# A nanobody against a bacterial DUF4160 domain-containing protein

Target sequence: MPTILRKNGFRFFFYSREGAEPPHIHVIGRGGEMKIWLDPIEIAAVYRLVAKDQREVLRITKENVRLLLNSWKDWHESDSEEN

Starting nanobody, numbered sequentially along the chain: QVQLVESGGGLVQAGGSLRLSCAASGRPLSDLGMGWFRQAQGKEREFVATITAIGGTTYYTNSVKGRFTISRDDATNTVYLQMNSLKPEDTAIYYCAAIGESLFALTTDENEYDYWGQGTQVTVSS

The two are predicted to dock like this:
């Protein structure tokens, strides 16, 4: 599972093969985890992150959405041509 | 750190049902994403089903969808695979596997599972 970005104590990564799910990112840090859809950006799940941390993760995700989406597509689409 | 022990395998006629169990120890099941894989003789191990640690979201390979159900019982630290409408092509060694890093993972890639059981044989006669 490639790490795409580390920022402010959070690690942004995805798994290599996640079935037919839309583009998303897993974020682990500060004792919790988030799963975030990337197109459009929307929280899919949250575990043990307070609202302040959730807002910070969303801000970082929005600021880096082009990097995250391109990395998702490069990894998942170049390997299997999934659409 | 995590041990997984499968049980419930055996010989069953086509069209029949079987329930596999996977007992986990070392960590609470609520910390583990769980999956089932299988390997037929002479073939590579393939993904069957997965369930997230939290939320209970499931994903199945197409050939078992509608026939197999993965479930978890966190109170007994046990994961199940209910297999209905069994076919001879379901004959394989079935492996339980766990992901310890992510609570929301639904990966089908065996290399992303951290812990593995030793397997239980399922044989479906025609």
């Amino acid at each position: 599972m490639p790490t795409i970005l580390r920022k402010n104590g959070f690690r942004f990564f995805f798994y290599s093969r996640e079935g037919a799910e839309p583009p998303h990112i897993h974020v682990i840090g500060r004792g919790g985890e988030m799963k975030i859809w990337l197109d459009p950006i929307e929280i899919a799940a949250v575990y043990r992150l307070v609202a302040k941390d959730q807002r910070e993760v969303l801000r970082i995700t929005k600021e880096n959405v082009r990097l995250l989406l391109n990395s998702w597509k490069d990894w998942h689409e170049s390997d299997s041509e999934e659409n | 750190q995590v041990q997984l022990v499968e049980s419930g395998g055996g010989l069953v006629q086509a069209g029949g049902s079987l329930r596999l169990s996977c007992a986990a120890s070392g960590r609470p099941l609520s910390d583990l994403g769980m999956g089932w894989f299988r390997q037929a003789q002479g073939k590579e191990r393939e993904f069957v089903a997965t369930i997230t640690a939290i939320g209970g979201t499931t994903y199945y390979t197409n050939s078992v969808k509608g026939r197999f159900t993965i479930s978890r019982d966190d109170a007994t630290n046990t994961v199940y695979l209910q297999m209905n409408s069994l076919k001879p092509e379901d004959t394989a060694i079935y492996y339980c596997a766990a992901i310890g890093e992510s609570l929301f993972a639904l990966t089908t890639d065996e290399n992303e599972y951290d812990y593995w059981g030793q397997g239980t044989q399922v044989t479906v006669s025609s």

All structures and binding effects here are computed, and however plausible, none has been measured.

## p.Phe104His

The starting nanobody has no reliable pose, so its CDR3 residue Phe104 has no assignable contacts. Is predicted binding impaired by p.Phe104His?

Result: Yes, it is impaired. The mutant also lacks a reliable pose, so contacts cannot explain the decline. The starting design remains the parent.

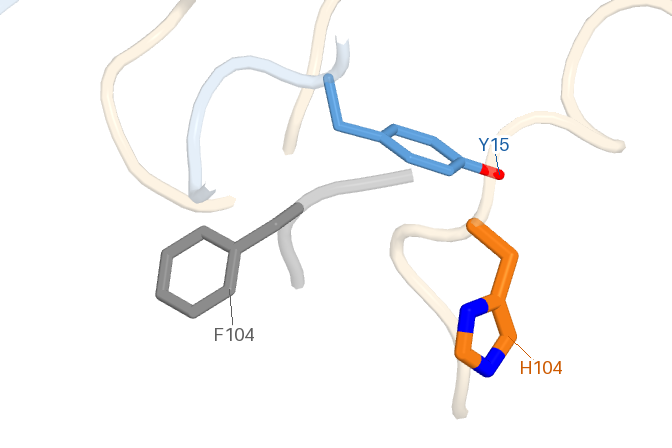
p.Phe104His near target Tyr15, with the old binder laid onto the new pose (old side chain gray, new one orange, target residues blue). The close-ups each come from a single predicted structure, whose polar contacts are dashed; the description keeps to bonds found in a majority of the models.

## p.Ile99Asn and p.Asp109Asn

Ile99 and Asp109 lie in CDR3 of the same unplaced parent. Do p.Ile99Asn and p.Asp109Asn help or hurt predicted binding?

Result: They help, and this design becomes the parent. A pose emerges in which Asn99 hydrogen-bonds to target Tyr15 and Asn109 to target Ser16. Amides can both donate and accept hydrogen bonds, which probably suits this polar loop, though neither mutation can be credited alone.

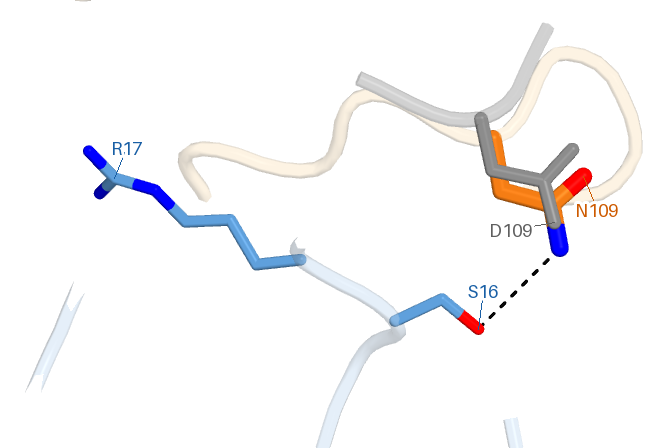
p.Asp109Asn beside target Ser16 and Arg17.

## p.Leu103Glu

In CDR3, Leu103 rests against target Tyr47 and hydrogen-bonds through its backbone to target Glu33. Does p.Leu103Glu damage binding in the model?

Result: It does; predicted binding suffers badly, and the parent stays. No dependable pose remains. Glutamate probably covers the tyrosine ring poorly while bringing negative charge near the target's Glu33.

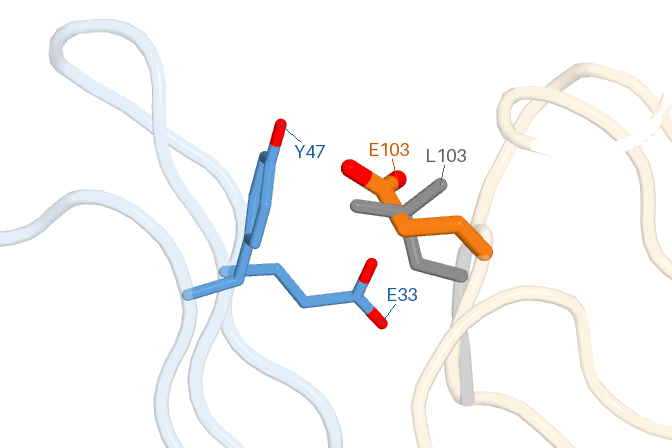
p.Leu103Glu laid onto the parent's pose, with target Glu33 and Tyr47.

## p.Asn99Leu and p.Ser102Leu

The binder's Asn99 hydrogen-bonds to target Tyr15. Ser102, also in CDR3, touches target Phe13 and Tyr15 and hydrogen-bonds to Glu33. Is computed binding impaired by p.Asn99Leu with p.Ser102Leu?

Result: Yes, severely, and both are dropped. The model cannot place this design with confidence. Leucine side chains make no hydrogen bonds, so losing either polar link could be responsible.

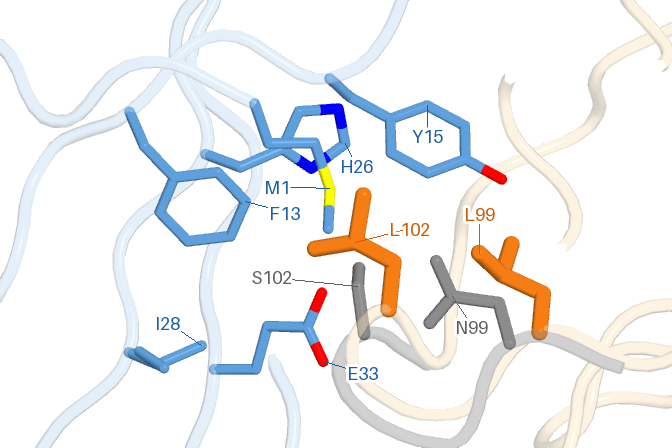
p.Ser102Leu and p.Asn99Leu among target Phe13, Tyr15, His26 and Glu33.

## p.Phe104Tyr and p.Thr108Ser

The binder's Phe104 lies against the target's strand residues Glu33, Lys35, Ala45, Val46 and Tyr47. Thr108, further along CDR3, only grazes target Arg17. Do p.Phe104Tyr and p.Thr108Ser help or hurt?

Result: They hurt predicted binding greatly, leaving no clear pose, and the parent is kept. Both are conservative changes. The added hydroxyl may fit poorly where the ring sits, but the loss of threonine's methyl group could also matter.

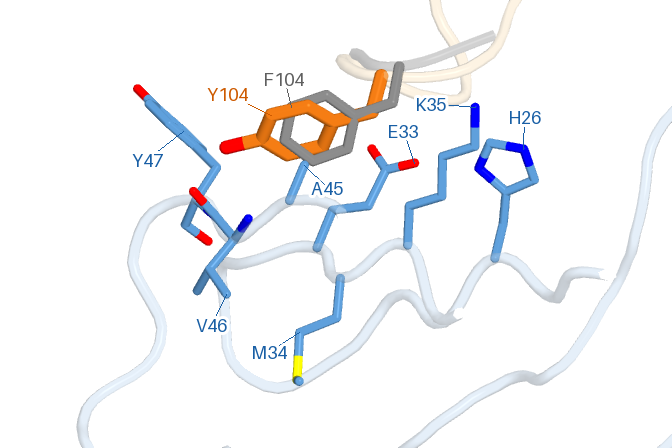
p.Phe104Tyr laid onto the parent's pose, with target Glu33, Lys35, Ala45, Val46 and Tyr47.

## p.Gly33Ala and p.Tyr59Asn

The binder's Gly33, in CDR1, has no consistent target contact, and Tyr59, in CDR2, just brushes target Ala20. Do p.Gly33Ala and p.Tyr59Asn damage modelled binding?

Result: They don't; predicted binding improves, making this the parent. Ala33 still has no steady contact, while Asn59 lightly touches target Glu18 and Gly19. Elsewhere, the binder's Leu106 gains a backbone hydrogen bond to target Glu18. A smaller residue at 59 may let the target loop settle closer, or alanine may steady the binder; this design cannot separate the two.

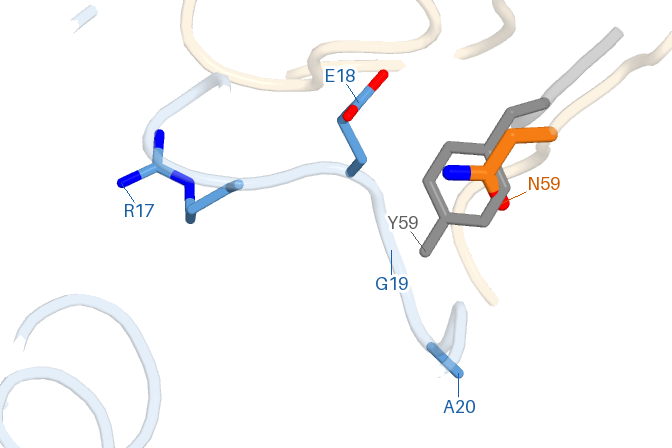
p.Tyr59Asn beside target Arg17, Glu18, Gly19 and Ala20.

## p.Thr107Arg

Thr107, in CDR3, sits against target Tyr15 and hydrogen-bonds to the backbone of target Arg17. Is predicted binding impaired by p.Thr107Arg?

Result: Yes, heavily, so the parent stands. The pose becomes unreliable. A short hydroxyl-bearing side chain seems suited to reaching the target's backbone here, and long, charged arginine probably cannot reproduce that fit.

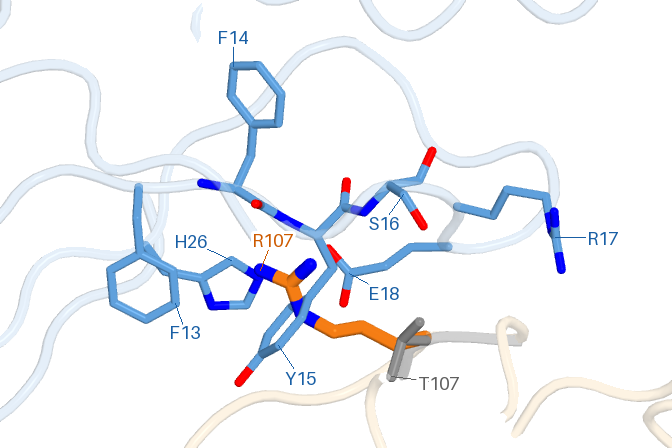
p.Thr107Arg laid onto the parent's pose, with target Tyr15, Ser16 and Arg17.

## p.Ile54Met and p.Ser102Arg

Ile54, in CDR2, leans on target Tyr47, while the binder's Ser102 touches target Tyr15 and hydrogen-bonds to Glu33. Do p.Ile54Met and p.Ser102Arg help or hurt in the model?

Result: They hurt, by a wide margin, and are discarded. No credible pose is found. Arginine could in principle pair with the target's glutamate but may be too large for serine's space. Methionine's share is unknown.

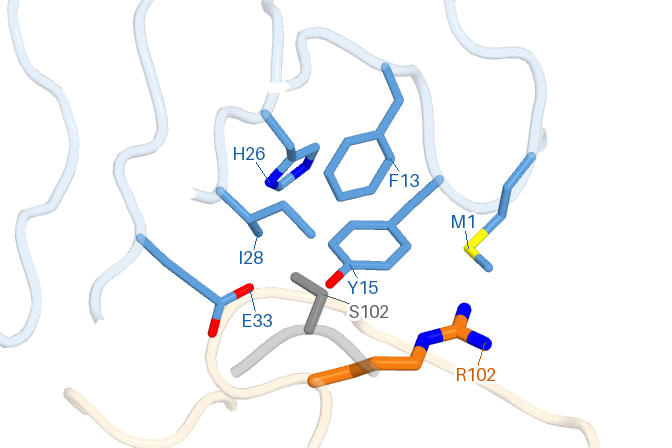
p.Ser102Arg among target Phe13, Tyr15, His26 and Glu33.

## p.Phe104Arg

The binder's Phe104 now contacts target Met34 as well as Glu33, Lys35, Ala45, Val46 and Tyr47. Does p.Phe104Arg damage predicted binding?

Result: It does; predicted binding suffers greatly and the pose is lost. The parent is unchanged. This single mutation suggests that the patch needs a nonpolar ring, which a flexible, charged side chain cannot replace near target Lys35.

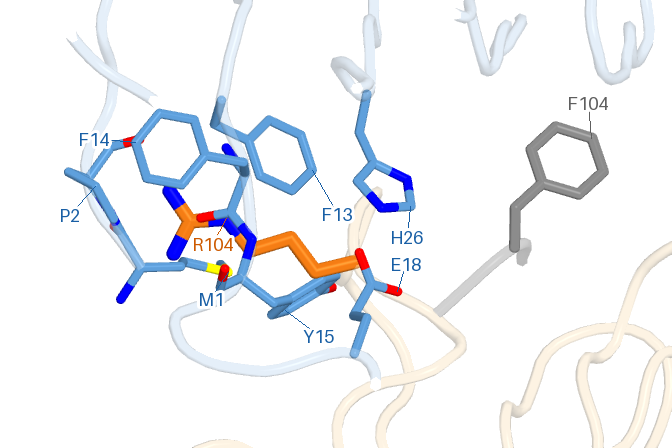
p.Phe104Arg laid onto the parent's pose, with target Phe13, Tyr15 and His26.

## p.Asn59Arg and p.Thr107Met

The binder's Asn59 skims target Glu18 and Gly19, and Thr107 meets target Tyr15 and bonds to the Arg17 backbone. Is modelled binding impaired by p.Asn59Arg with p.Thr107Met?

Result: Yes, sharply, and neither is kept. Placement becomes uncertain. Methionine lacks threonine's hydroxyl, a likely cost, though arginine at 59 might also crowd the target loop.

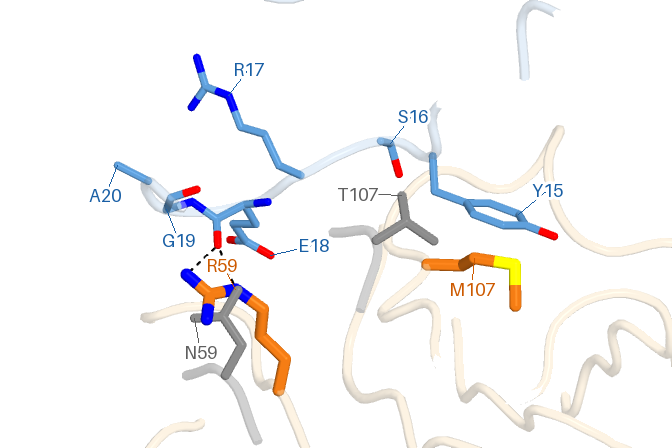
p.Thr107Met and p.Asn59Arg along the target loop from Tyr15 to Ala20.

## p.Asn59Arg and p.Ser102Glu

The parent's Asn59 lies at the edge of target Glu18 and Gly19, while Ser102 contacts target Tyr15 and hydrogen-bonds to Glu33. Do p.Asn59Arg and p.Ser102Glu help or hurt?

Result: They hurt predicted binding severely, and the parent stays. There is no trustworthy pose. Glutamate at 102 would put extra bulk and a like charge beside target Glu33, although the arginine may contribute too.

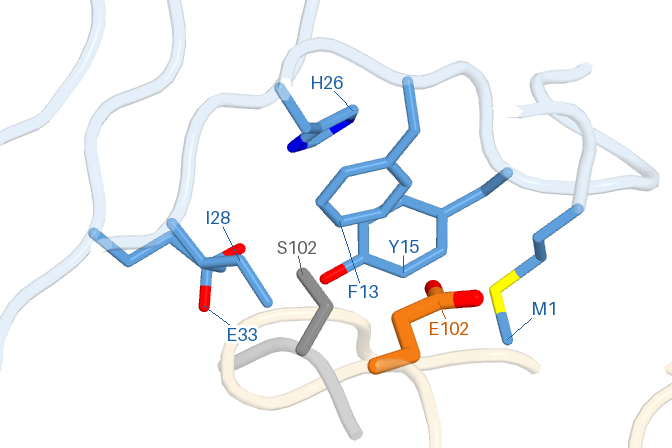
p.Ser102Glu among target Phe13, Tyr15, His26 and Glu33.

## p.Phe104Leu and p.Glu112Met

The binder's Phe104 covers the target strands around Met34 and Val46. Glu112, in CDR3, touches target Tyr15 and Ser16, hydrogen-bonding to the serine's side chain and backbone. Do p.Phe104Leu and p.Glu112Met damage computed binding?

Result: They do; it suffers badly, and both are rejected. No firm pose survives. Leucine offers less flat surface than phenylalanine, and methionine cannot replace the carboxylate's hydrogen bonds. Either loss might suffice.

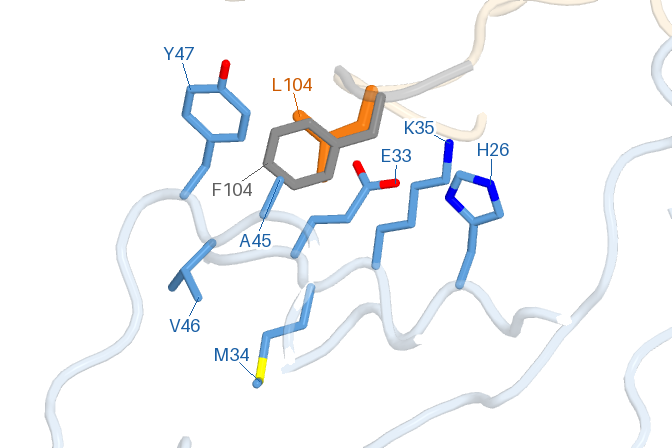
p.Phe104Leu against target Glu33, Met34, Lys35, Ala45, Val46 and Tyr47.

## p.Leu103Tyr

The binder's Leu103 still rests on target Tyr47, its backbone hydrogen-bonded to target Glu33. Is predicted binding impaired by p.Leu103Tyr?

Result: Not at all; it is greatly enhanced, and this design becomes the parent. Tyr103 keeps the same partners, so they alone do not explain the gain. A broad aromatic ring may cover target Tyr47 better than leucine, which would also fit the poor showing of glutamate here.

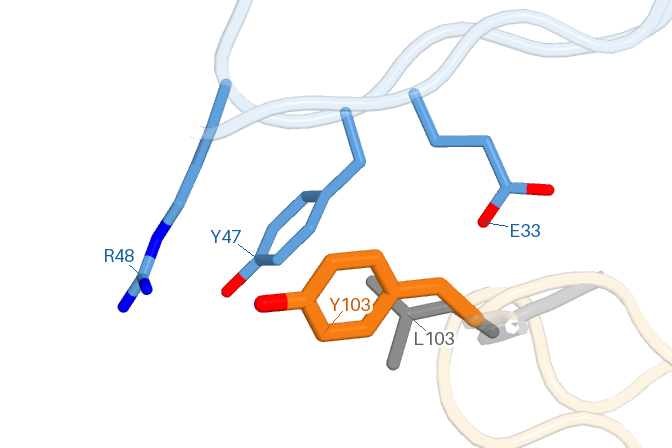
p.Leu103Tyr with target Glu33, Tyr47 and Arg48.

## p.Ser102Asn and p.Thr107Ala

In this parent, Ser102 hydrogen-bonds to target His26 as well as Glu33. Thr107 bonds to the target's Arg17 backbone, and both binder residues touch target Tyr15. Do p.Ser102Asn and p.Thr107Ala help or hurt predicted binding?

Result: They hurt greatly, leaving the pose unresolved, and are not carried forward. Asparagine is polar but bigger than serine, and alanine has no hydroxyl. Either could disrupt the hydrogen bonding around target Tyr15.

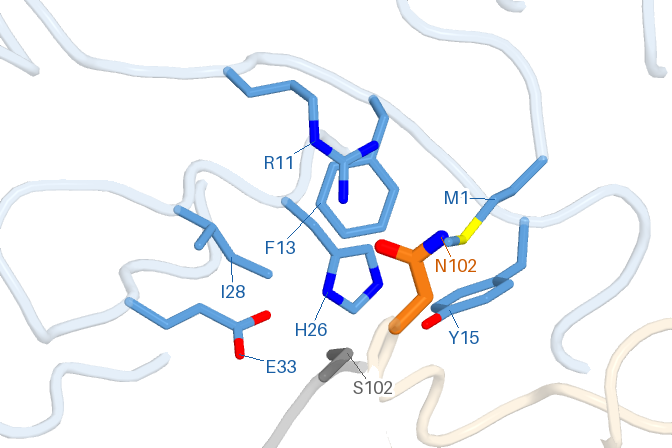
p.Ser102Asn laid onto the parent's pose, with target Tyr15, His26 and Glu33.

## p.Glu101Trp and p.Ser102His

Glu101, in CDR3, lies against target Met1, and neighbouring Ser102 touches target Tyr15 and bonds to His26 and Glu33. Do p.Glu101Trp and p.Ser102His damage binding in the model?

Result: They do; predicted binding falls steeply, and the parent is retained. No convincing pose appears. Adjacent rings may overcrowd the site. Every replacement for Ser102 has been larger, but none has been tested alone.

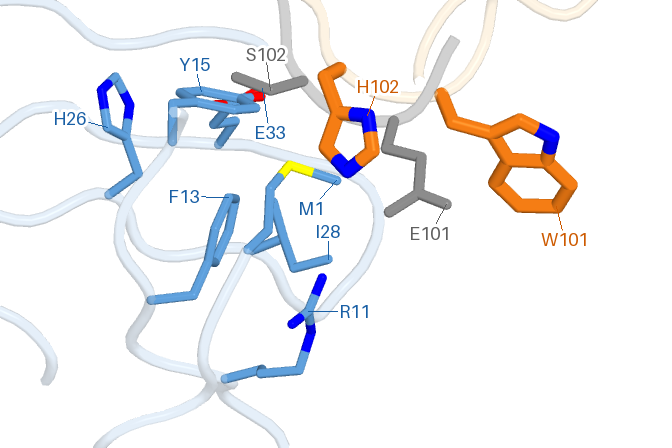
p.Ser102His and p.Glu101Trp near target Met1, Tyr15, His26 and Glu33.

## p.Asn99Phe and p.Thr108Leu

The binder's Asn99 hydrogen-bonds to target Tyr15, and Thr108 now shares a backbone-to-backbone hydrogen bond with target Arg17. Is predicted binding impaired by p.Asn99Phe with p.Thr108Leu?

Result: Yes, strongly, so the parent stays, although this design does keep a pose. Phe99 touches target Tyr15 without the hydrogen bond, and Leu108 preserves the backbone link. Elsewhere, the binder's Leu106 loses its bond to target Glu18, and Glu112 no longer nestles against target Ser16. The greasier, bulkier pair probably shifts CDR3 against this loop.

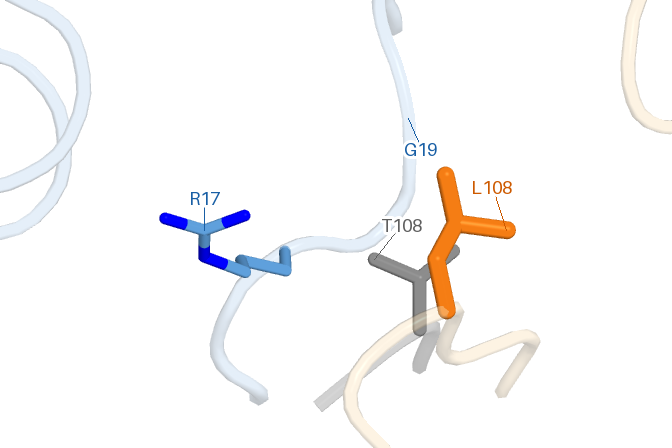
p.Thr108Leu beside target Arg17 and Gly19.

## p.Asn59Arg and p.Phe104Val

The binder's Asn59 only grazes target Gly19, while Phe104 spans target Glu33 to Lys35 and Ala45 to Tyr47. Do p.Asn59Arg and p.Phe104Val help or hurt?

Result: They hurt modelled binding severely, with no reliable pose, and the parent is kept. Valine is probably too small to cover this patch. Arg59 has only appeared alongside other mutations, so its own effect is unresolved.

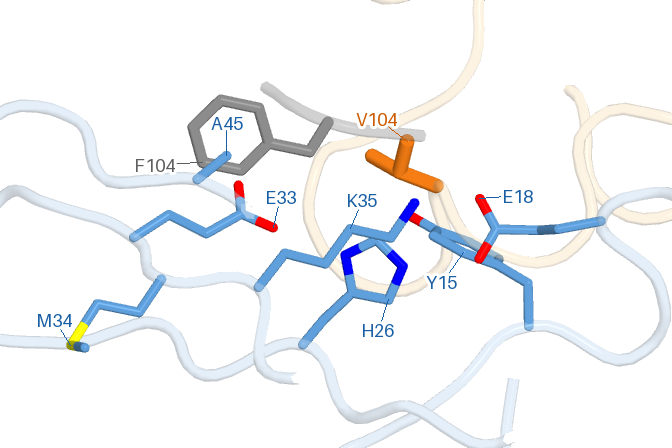
p.Phe104Val laid onto the parent's pose, with target Glu33, Met34, Lys35 and Ala45.

## The best design and what the target wants

The best design carries p.Gly33Ala, p.Tyr59Asn, p.Ile99Asn, p.Leu103Tyr and p.Asp109Asn. Its predicted binding is far better than the start's, and its interface is modelled with moderate confidence.

Final sequence: QVQLVESGGGLVQAGGSLRLSCAASGRPLSDLAMGWFRQAQGKEREFVATITAIGGTTNYTNSVKGRFTISRDDATNTVYLQMNSLKPEDTAIYYCAANGESYFALTTNENEYDYWGQGTQVTVSS

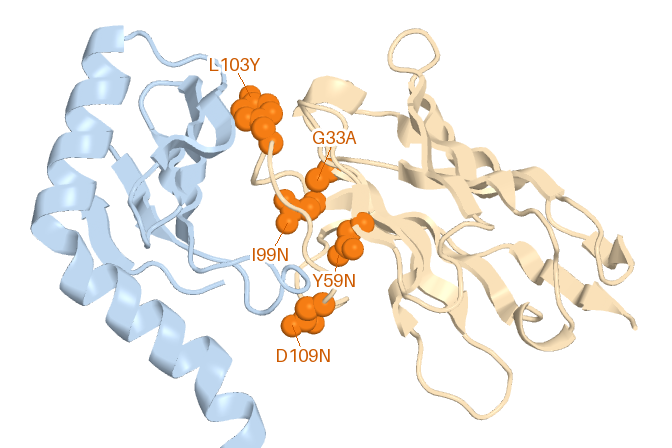
The whole final complex, with the target pale blue, the binder pale orange and side chains that differ from the start as orange spheres.

The predictions favor an interface carried mainly by CDR3. Against the target's strands, they favor aromatic side chains: Tyr103 on target Tyr47, which the binder's Ile54 also touches, and Phe104 across target Glu33 to Lys35 and Ala45 to Tyr47.

Around the target's loop, they favor precise hydrogen bonding. The binder's Asn99 bonds to target Tyr15, Asn109 and Glu112 to target Ser16, and Thr107 to the target's Arg17 backbone. Backbone bonds from the binder's Leu106 and Thr108 hold target Glu18 and Arg17. Close by, small Ser102 reaches target His26 and Glu33.

The predictions argue most directly against glutamate at binder position 103 and arginine at 104 or 107. Less certainly, because the evidence comes mostly from paired mutations, they disfavor enlarging Ser102, making Asn99 or Glu112 nonpolar, and replacing Phe104 or Thr107 even with a chemically modest substitute.